Student: The target is FAM72A from Gastropoda, possibly just one domain of it: MSKDELHPAFRKKIVYNLDCNACGMTLCRRGMRAFLLSDTKIKLFSTDIPEFGAVEVVPQMFLVEKCACKQQDVACLGCGNVVGYHVALPCRKCLVSCNNGHLWMFESQSVSSIERFDSDDEGFLVWGNLKSVEDDSVFYIEECIR

The starting nanobody is: QVQLQESGGGLVQAGGSLRLSCTTSGRTSNIIHVSWFRQAPGEEREFVGAINLDRDRTYYADSVKGRFTISRDNAKNTFYLQMNSLKTEDTAVYYCAAIARDPYDPRKVHRYWGQGTQVTVSS

Predicted starting complex, target first:
């Protein structure tokens, strides 16, 4: 169900934990090695969702020079350093490109990556085996129990 | 929730040493990251150093690297900032902060702050 939404080219990629290089705050448990579409020599980590409360989006939007996307800086809440960006308004060209669909990026020099283990396979966790965000996000309905 | 209380601040001469304490209480088992910040009058709050409890690693701002050391005493639920070779520019209110996982939603974290403790370094 959830894995049917991920393009097959990405299913064998390793899932990473990403920690802030400056302060050690865990920013993300769902990292994927990536590169900038406009300059493939620039290496990044992408994710579908960072750790809630560990990052803060800086509200100022910037127009990306090489395409029409609008981005916002992403800062680490552990130390305040900018560690990446969020693509707030992806342009049409980027939306139709073959990519992993991720809108959250971390700069490789700002984070340390740590491979996640897959307890079921006794090896590294890969994106094809990773639960969808919806499955991981369905955890409670607190207002109903009062 | 998590409560934090700093102590150990005071007046010290340049070149001296001081140890700050950050005592944690409440749901302390959920804490994953503890950090120290400082704020001098008229300045923005500045990161000093941190410990990641899952990785058991410490991190320091360049301005304090080699002079300050973070440690902990699990039996007392206390984190320490040992400050050596103090300079007048280290004068500030020092705050500890903790990041703790939400007890019901492991994807959420919360930040808690202490009230601060004054450190004054005289020449």
């Amino acid at each position: 169900m959830s894995k049917d939404e991920l393009h097959p080219a990405f299913r064998k990629k390793i899932v990473y934990n990403l920690d802030c290089n400056a302060c050690g705050m865990t920013l993300c448990r769902r990292g994927m090695r990536a590169f900038l579409l406009s300059d493939t020599k620039i290496k990044l980590f992408s994710t579908d969702i960072p750790e809630f409360g560990a990052v803060e989006v800086v509200p100022q939007m910037f127009l990306v020079e090489k395409c029409a996307c609008k981005q916002q800086d992403v800062a680490c809440l552990g130390c305040g350093n900018v560690v990446g960006y969020h693509v707030a308004l992806p342009c049409r060209k980027c939306l139709v490109s073959c990519n992993n669909g991720h809108l959250w990026m971390f700069e490789s020099q700002s984070v340390s990556s740590i491979e996640r283990f897959d307890s079921d396979d006794e090896g590294f966790l890969v994106w094809g085996n990773l639960k969808s965000v919806e499955d991981d996000s369905v955890f409670y309905i607190e207002e109903c129990i009062r | 929730q998590v409560q934090l209380q700093e102590s150990g601040g005071g007046l010290v001469q340049a070149g001296g040493s001081l140890r700050l304490s950050c005592t944690t209480s409440g749901r302390t088992s959920n804490i994953i990251h503890v950090s120290w910040f400082r704020q001098a009058p008229g300045e923005e709050r500045e990161f000093v150093g941190a410990i990641n409890l899952d990785r058991d690693r410490t991190y320091y701002a360049d301005s304090v690297k080699g002079r300050f050391t973070i440690s902990r005493d699990n039996a007392k639920n206390t984190f320490y900032l040992q400050m050596n070779s103090l300079k007048t520019e280290d004068t500030a209110v020092y705050y500890c902060a903790a990041i703790a996982r939400d007890p019901y939603d492991p994807r959420k974290v919360h930040r808690y702050w202490g009230q601060g403790t004054q450190v004054t370094v005289s020449s």

Where do they meet?

Tutor: Every structure and outcome here is computed, and none is measured. Numbering runs sequentially along each chain, not by an antibody scheme. Binder H33, F47, N52 and Y59 gather around the target's A22 to M25 loop. Binder R55 and R101 form salt bridges with target D19 and E51, while CDR3 also meets target F52, G53 and L77.

Student: Tell me plainly whether D105→W/V109→M helps or harms binding.

Tutor: Neither, really, as predicted. In CDR3, W105 rests on target F139, where aspartate only grazed Y140. M109 spreads across target M25, E51, G53 and A54 but loses valine's backbone hydrogen bond to F52. Gains and losses may cancel. The start remains the working design.

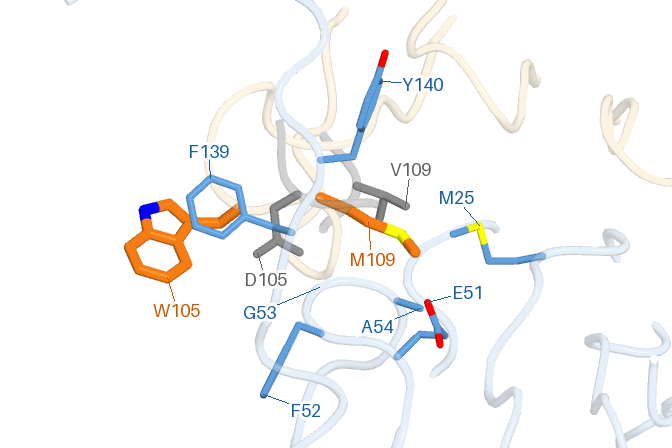
D105→W/V109→M, with old side chains gray, new ones orange, and target residues including M25, F52 and F139 blue. Each close-up shows one of several predicted models, with close polar atoms joined by dashes; some don't hold up in repeat predictions, and the text doesn't count them.

Student: Is the Y59→R design a weaker or stronger partner?

Tutor: Weaker, the prediction suggests. This CDR2 tyrosine lies against target A22, C23 and G24. Arginine hydrogen-bonds to target N21 and S112 but leaves G24, and binder R101 loses its salt bridge. The new bonds apparently don't compensate.

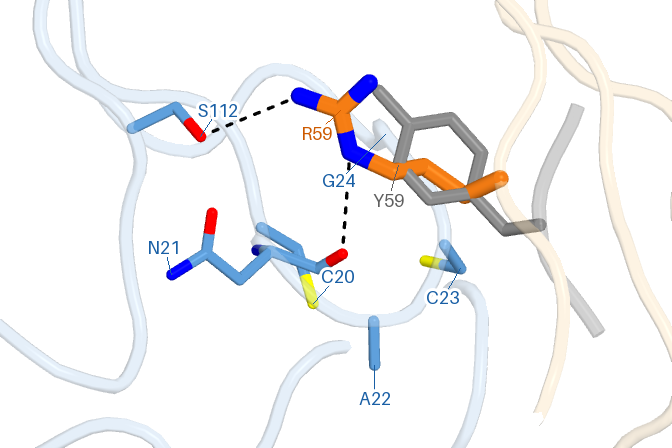
Y59→R beside target N21, A22, C23, G24 and S112.

Student: Does P106→N bring stronger binding than the working design's?

Tutor: Yes, stronger binding is predicted, and the mutation is kept. Proline has no lasting target contact, whereas the N106 backbone hydrogen-bonds to target R29. Removing proline's constraining ring may let CDR3 settle more comfortably.

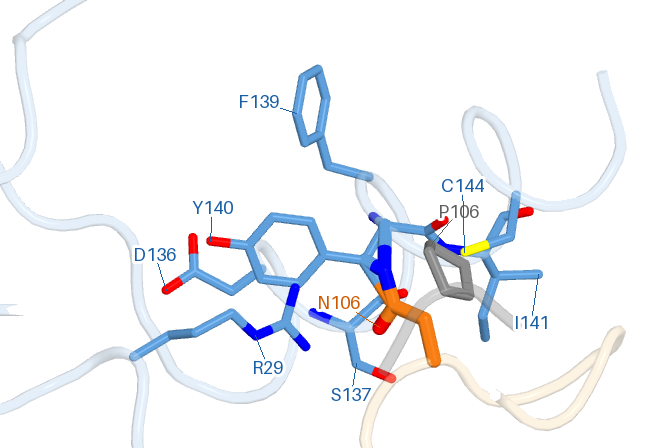
P106→N with target R29, S137 and Y140.

Student: Is N106→G/K108→E predicted to be the better binder?

Tutor: No, predicted worse. G106 loses the bond to target R29, and E108 only skims target F52, which lysine lay against. With both changed, this design alone cannot divide the blame.

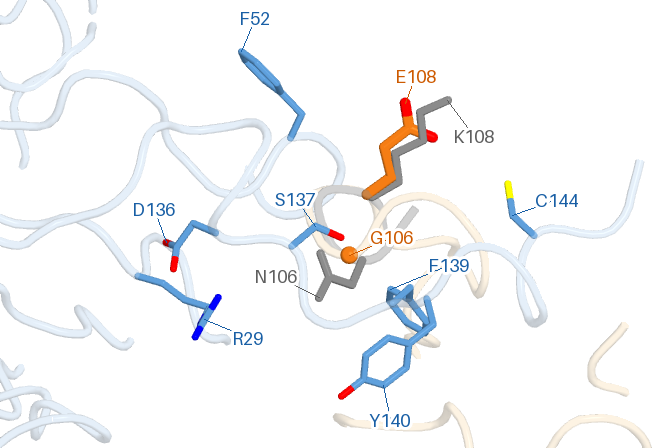
N106→G/K108→E with target R29, F52 and S137.

Student: Any binding penalty from R101→V?

Tutor: Yes, a large predicted penalty. This CDR3 arginine pairs with target E51, despite sitting near the positive R29. Short, neutral valine makes no lasting contact, suggesting that the salt bridge is worth far more than the repulsion costs.

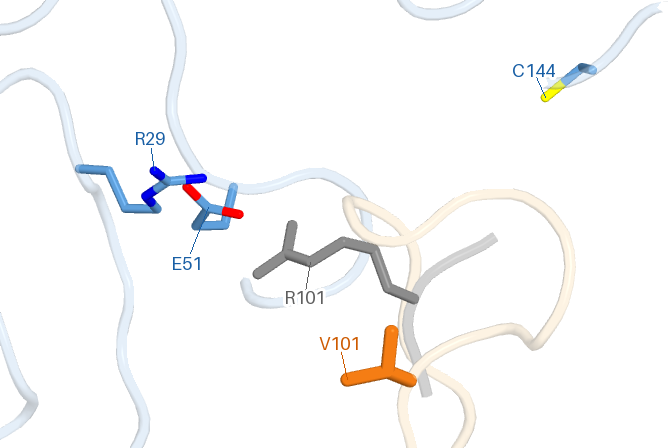
R101→V with target R29, E51 and C144.

Student: Does N106→G by itself help or harm?

Tutor: It harms predicted binding. The backbone bond to target R29 goes again, and binder K108 slips off target F52. Glycine may leave the loop too loose. The earlier paired loss therefore needn't be due to K108→E.

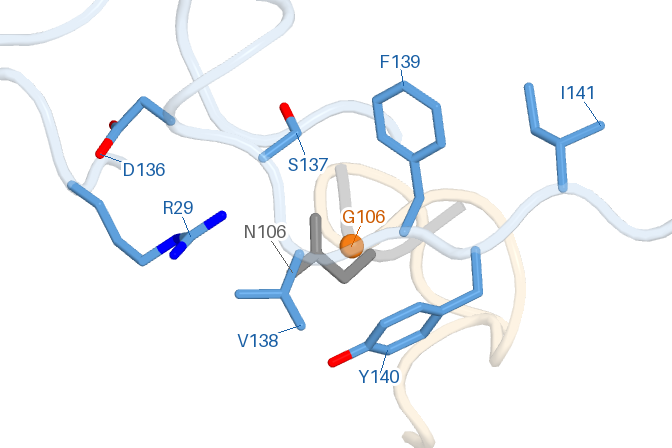
N106→G with target R29, S137 and F139.

Student: Does V109→Y make a weaker or stronger partner?

Tutor: Much weaker, by the prediction. Valine fits against target G53 and A54, with its backbone bonded to F52. Tyrosine loses that bond and hydrogen-bonds to target E51 instead. Binder R101, N106 and R107 also lose their links to target E51, R29 and F52. The rigid ring probably displaces CDR3 in a way flexible methionine doesn't.

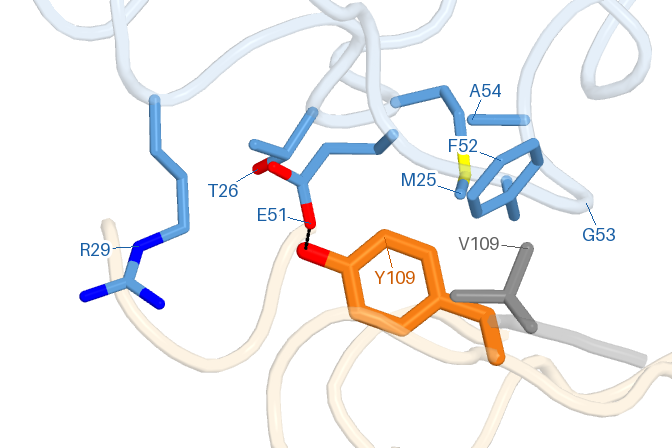
V109→Y among target M25, E51, F52 and A54.

Student: Does P103→F strengthen binding?

Tutor: No, predicted binding weakens. Neither residue holds a contact with the target, so the contacts don't explain it. This proline may help shape CDR3.

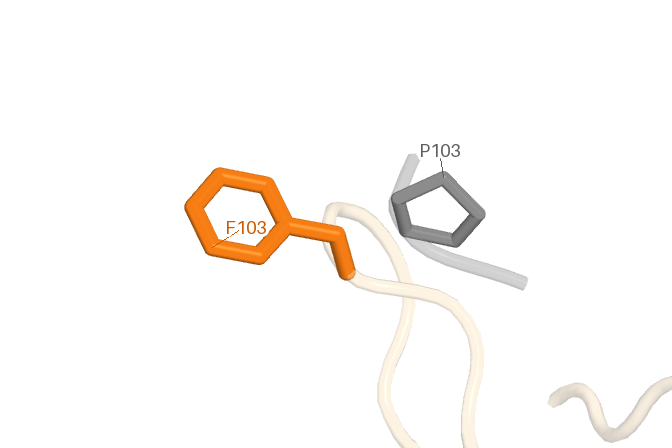
P103→F, with no target residue near enough to draw.

Student: Is the R55→G design predicted to bind better?

Tutor: No, predicted far worse. In CDR2, R55 forms a salt bridge with target D19 and leans on N17 and I114. Glycine has no side chain to do either. Binder R57 takes up a bridge to D19, but seems a poor substitute.

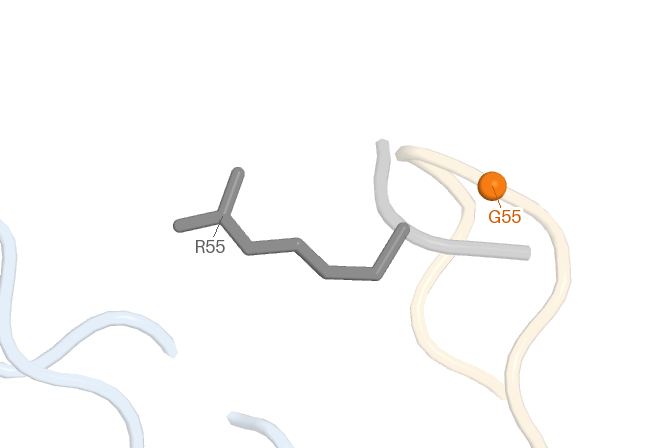
R55→G, with the old binder overlaid on the new pose and no target residue near enough to draw.

Student: Is there a penalty for K108→V?

Tutor: None predicted, and no bonus either, so lysine stays. Both side chains rest against target F52. Lysine's hydrocarbon stretch may matter more here than its charge.

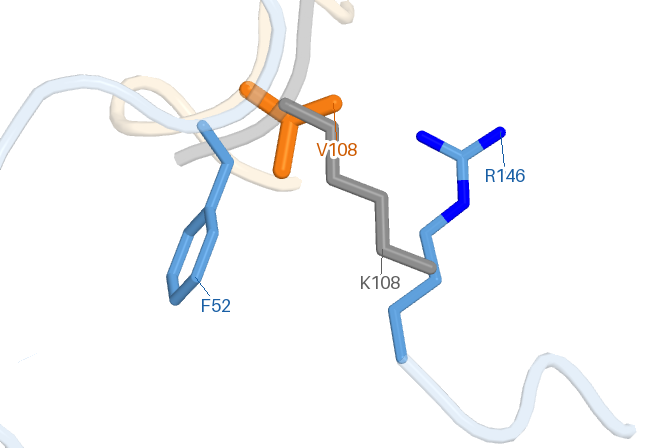
K108→V with target F52 and R146.

Student: Tell me whether R107→G helps or harms.

Tutor: It helps predicted binding and joins the working design. Arginine contacts target V133, hydrogen-bonds to S137 and shares a backbone bond with F52. Glycine merely brushes F52, and binder N106 loses its bond to target R29. However, binder I99 now reaches target L77, and binder V109 reaches M25. A more pliable loop may allow hydrophobic packing that outweighs the lost bonds.

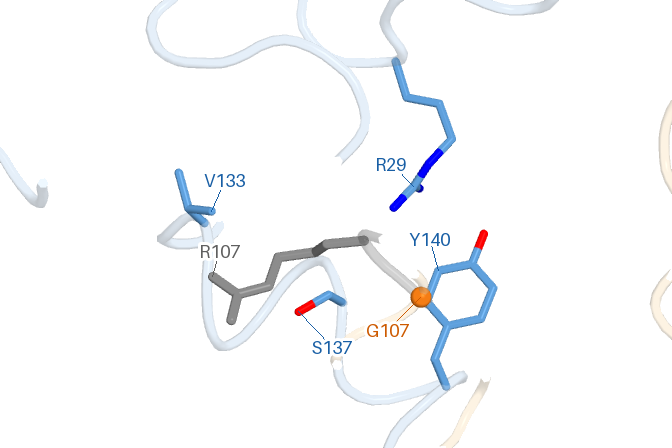
R107→G with target R29, V133, S137 and Y140.

Student: Is Y59→Q a weaker or stronger partner?

Tutor: Apparently neither, as modelled, and tyrosine stays. Glutamine keeps target A22 and C23 but gives up G24, while binder H33 and F47 add packing on that same loop. An aromatic ring seems optional here.

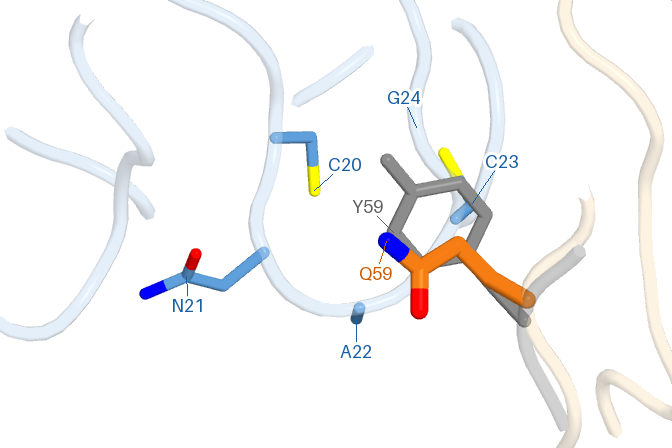
Y59→Q beside target A22, C23 and G24.

Student: Does R55→E bring stronger binding?

Tutor: No, predicted binding weakens sharply. The salt bridge to target D19 and the contact with I114 give way to two neighboring negative charges. Repulsion probably contributes, though glycine suggests that losing arginine is costly in itself.

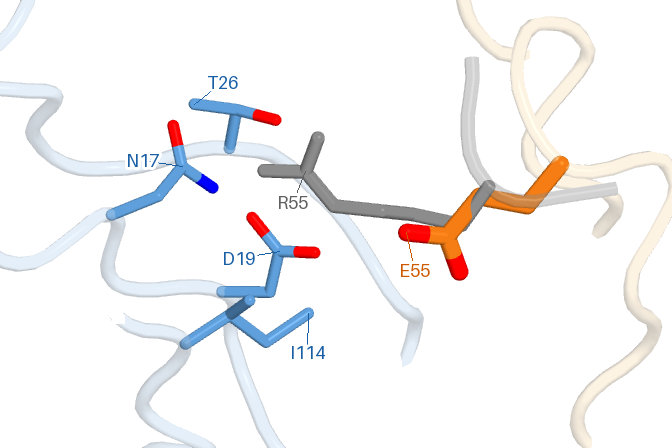
R55→E with target N17, D19 and I114.

Student: Is R55→Y/Y59→S predicted to be the better binder?

Tutor: No, predicted much worse. Y55 hydrogen-bonds to target N17 but cannot form the bridge to D19. Of tyrosine's contacts on the target loop, little S59 retains only C23. The other R55 designs make that position the likelier cause, but serine's share is unknown.

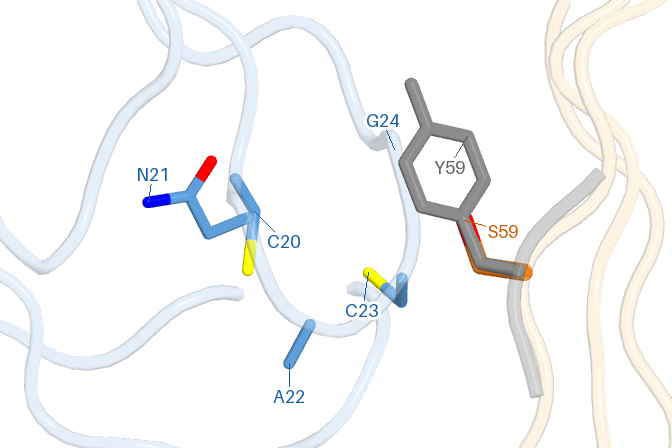
The Y59→S mutation beside target A22, C23 and G24.

Student: Any binding penalty from V34→L/R111→L?

Tutor: None; it's a predicted bonus, and both mutations carry forward. In CDR3, L111 gives up arginine's hydrogen bond to the target L77 backbone but still nestles against that residue, a natural hydrophobic match. Binder H33 gains packing on target C23. Position 34, in CDR1, has no lasting target contact before or after, so any effect there is presumably indirect. Neither mutation can take sole credit.

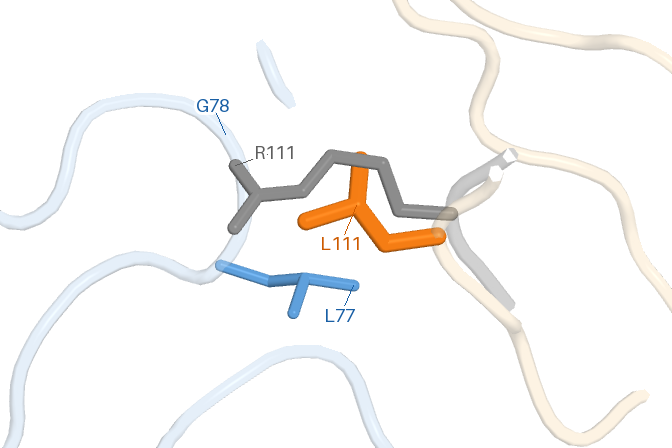
The R111→L mutation beside target L77 and G78.

Student: Plainly, does K108→I help or harm?

Tutor: It greatly harms predicted binding. Isoleucine scarcely reaches target F52, and binder H33, I99 and V109 lose packing on target C23, L77 and M25. Binder N106 regains its bond to target R29, but binder R101 crowds that like charge. Valine was tolerated in an earlier working design, so charge loss or branching alone is an unlikely explanation. The extra bulk or the altered loop may matter.

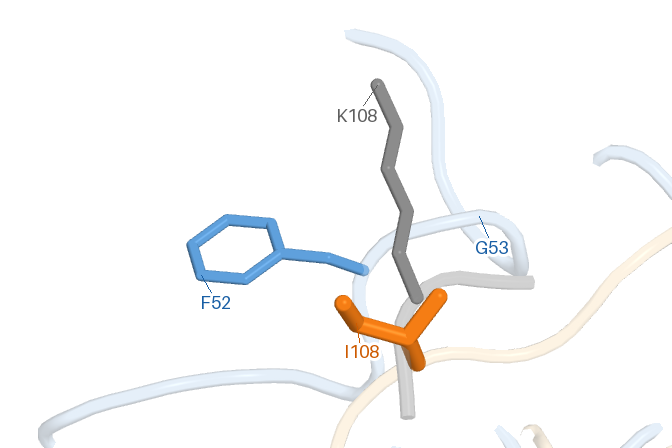
K108→I with target F52 and G53.

Student: Is the N106→T design a weaker or stronger partner?

Tutor: Far weaker, it appears from the prediction. N106 by now only grazes target S137 and I141, and threonine holds no contact, which hardly explains the drop. Elsewhere, binder N52 loses a hydrogen bond to target T26, and binder I99 and K108 leave target L77 and F52. Asparagine may support a loop shape that threonine, glycine and proline favor less.

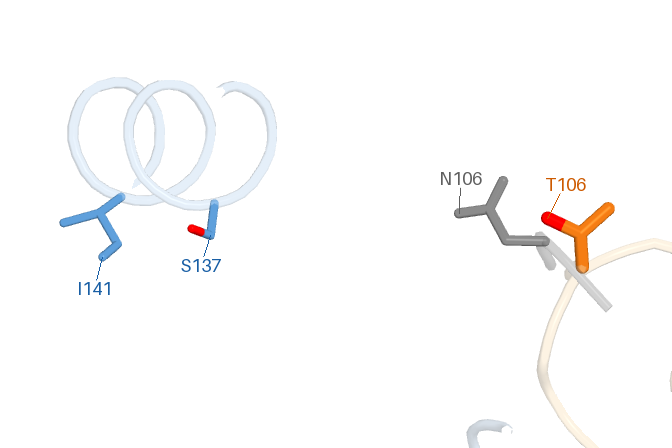
N106→T with target S137 and I141.

Student: Which design is best overall?

Tutor: The one carrying V34→L/P106→N/R107→G/R111→L, predicted to bind far better than the start, with a confidently modelled interface: QVQLQESGGGLVQAGGSLRLSCTTSGRTSNIIHLSWFRQAPGEEREFVGAINLDRDRTYYADSVKGRFTISRDNAKNTFYLQMNSLKTEDTAVYYCAAIARDPYDNGKVHLYWGQGTQVTVSS

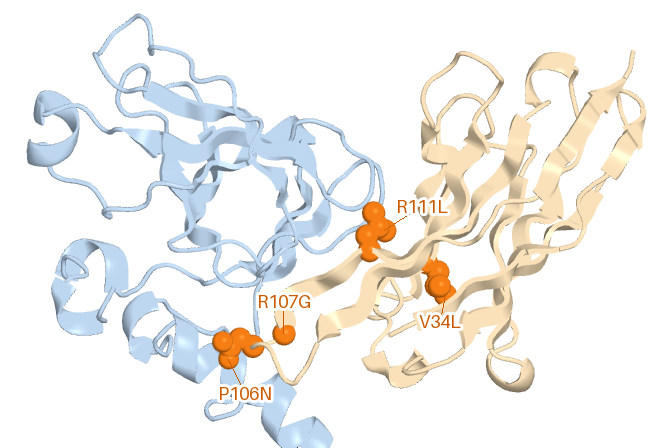
The final complex, with the target pale blue, the binder pale orange and side chains that differ from the start as orange spheres.

Student: So what does this target want from a binder?

Tutor: The predictions favor arginines at binder 55 and 101, pairing with target D19 and E51. In the final design, R101 also contacts target Y140. They favor covering target C23, M25, L77 and C79 with binder H33, F37, F47, I99 and L111, although leucine's benefit at 111 is seen only together with L34. Tyrosine or glutamine suits position 59.

Within CDR3, they favor proline at 103, asparagine at 106 and glycine at 107, probably for loop shape. Lysine at 108 rests on target F52, and compact valine at 109 fits against target M25, G53 and A54 while keeping its backbone bond to F52.

They argue against replacing either key arginine, and against arginine at 59, phenylalanine at 103, glycine or threonine at 106, isoleucine at 108 and tyrosine at 109. An added hydrogen bond seems a poor trade when it costs a salt bridge.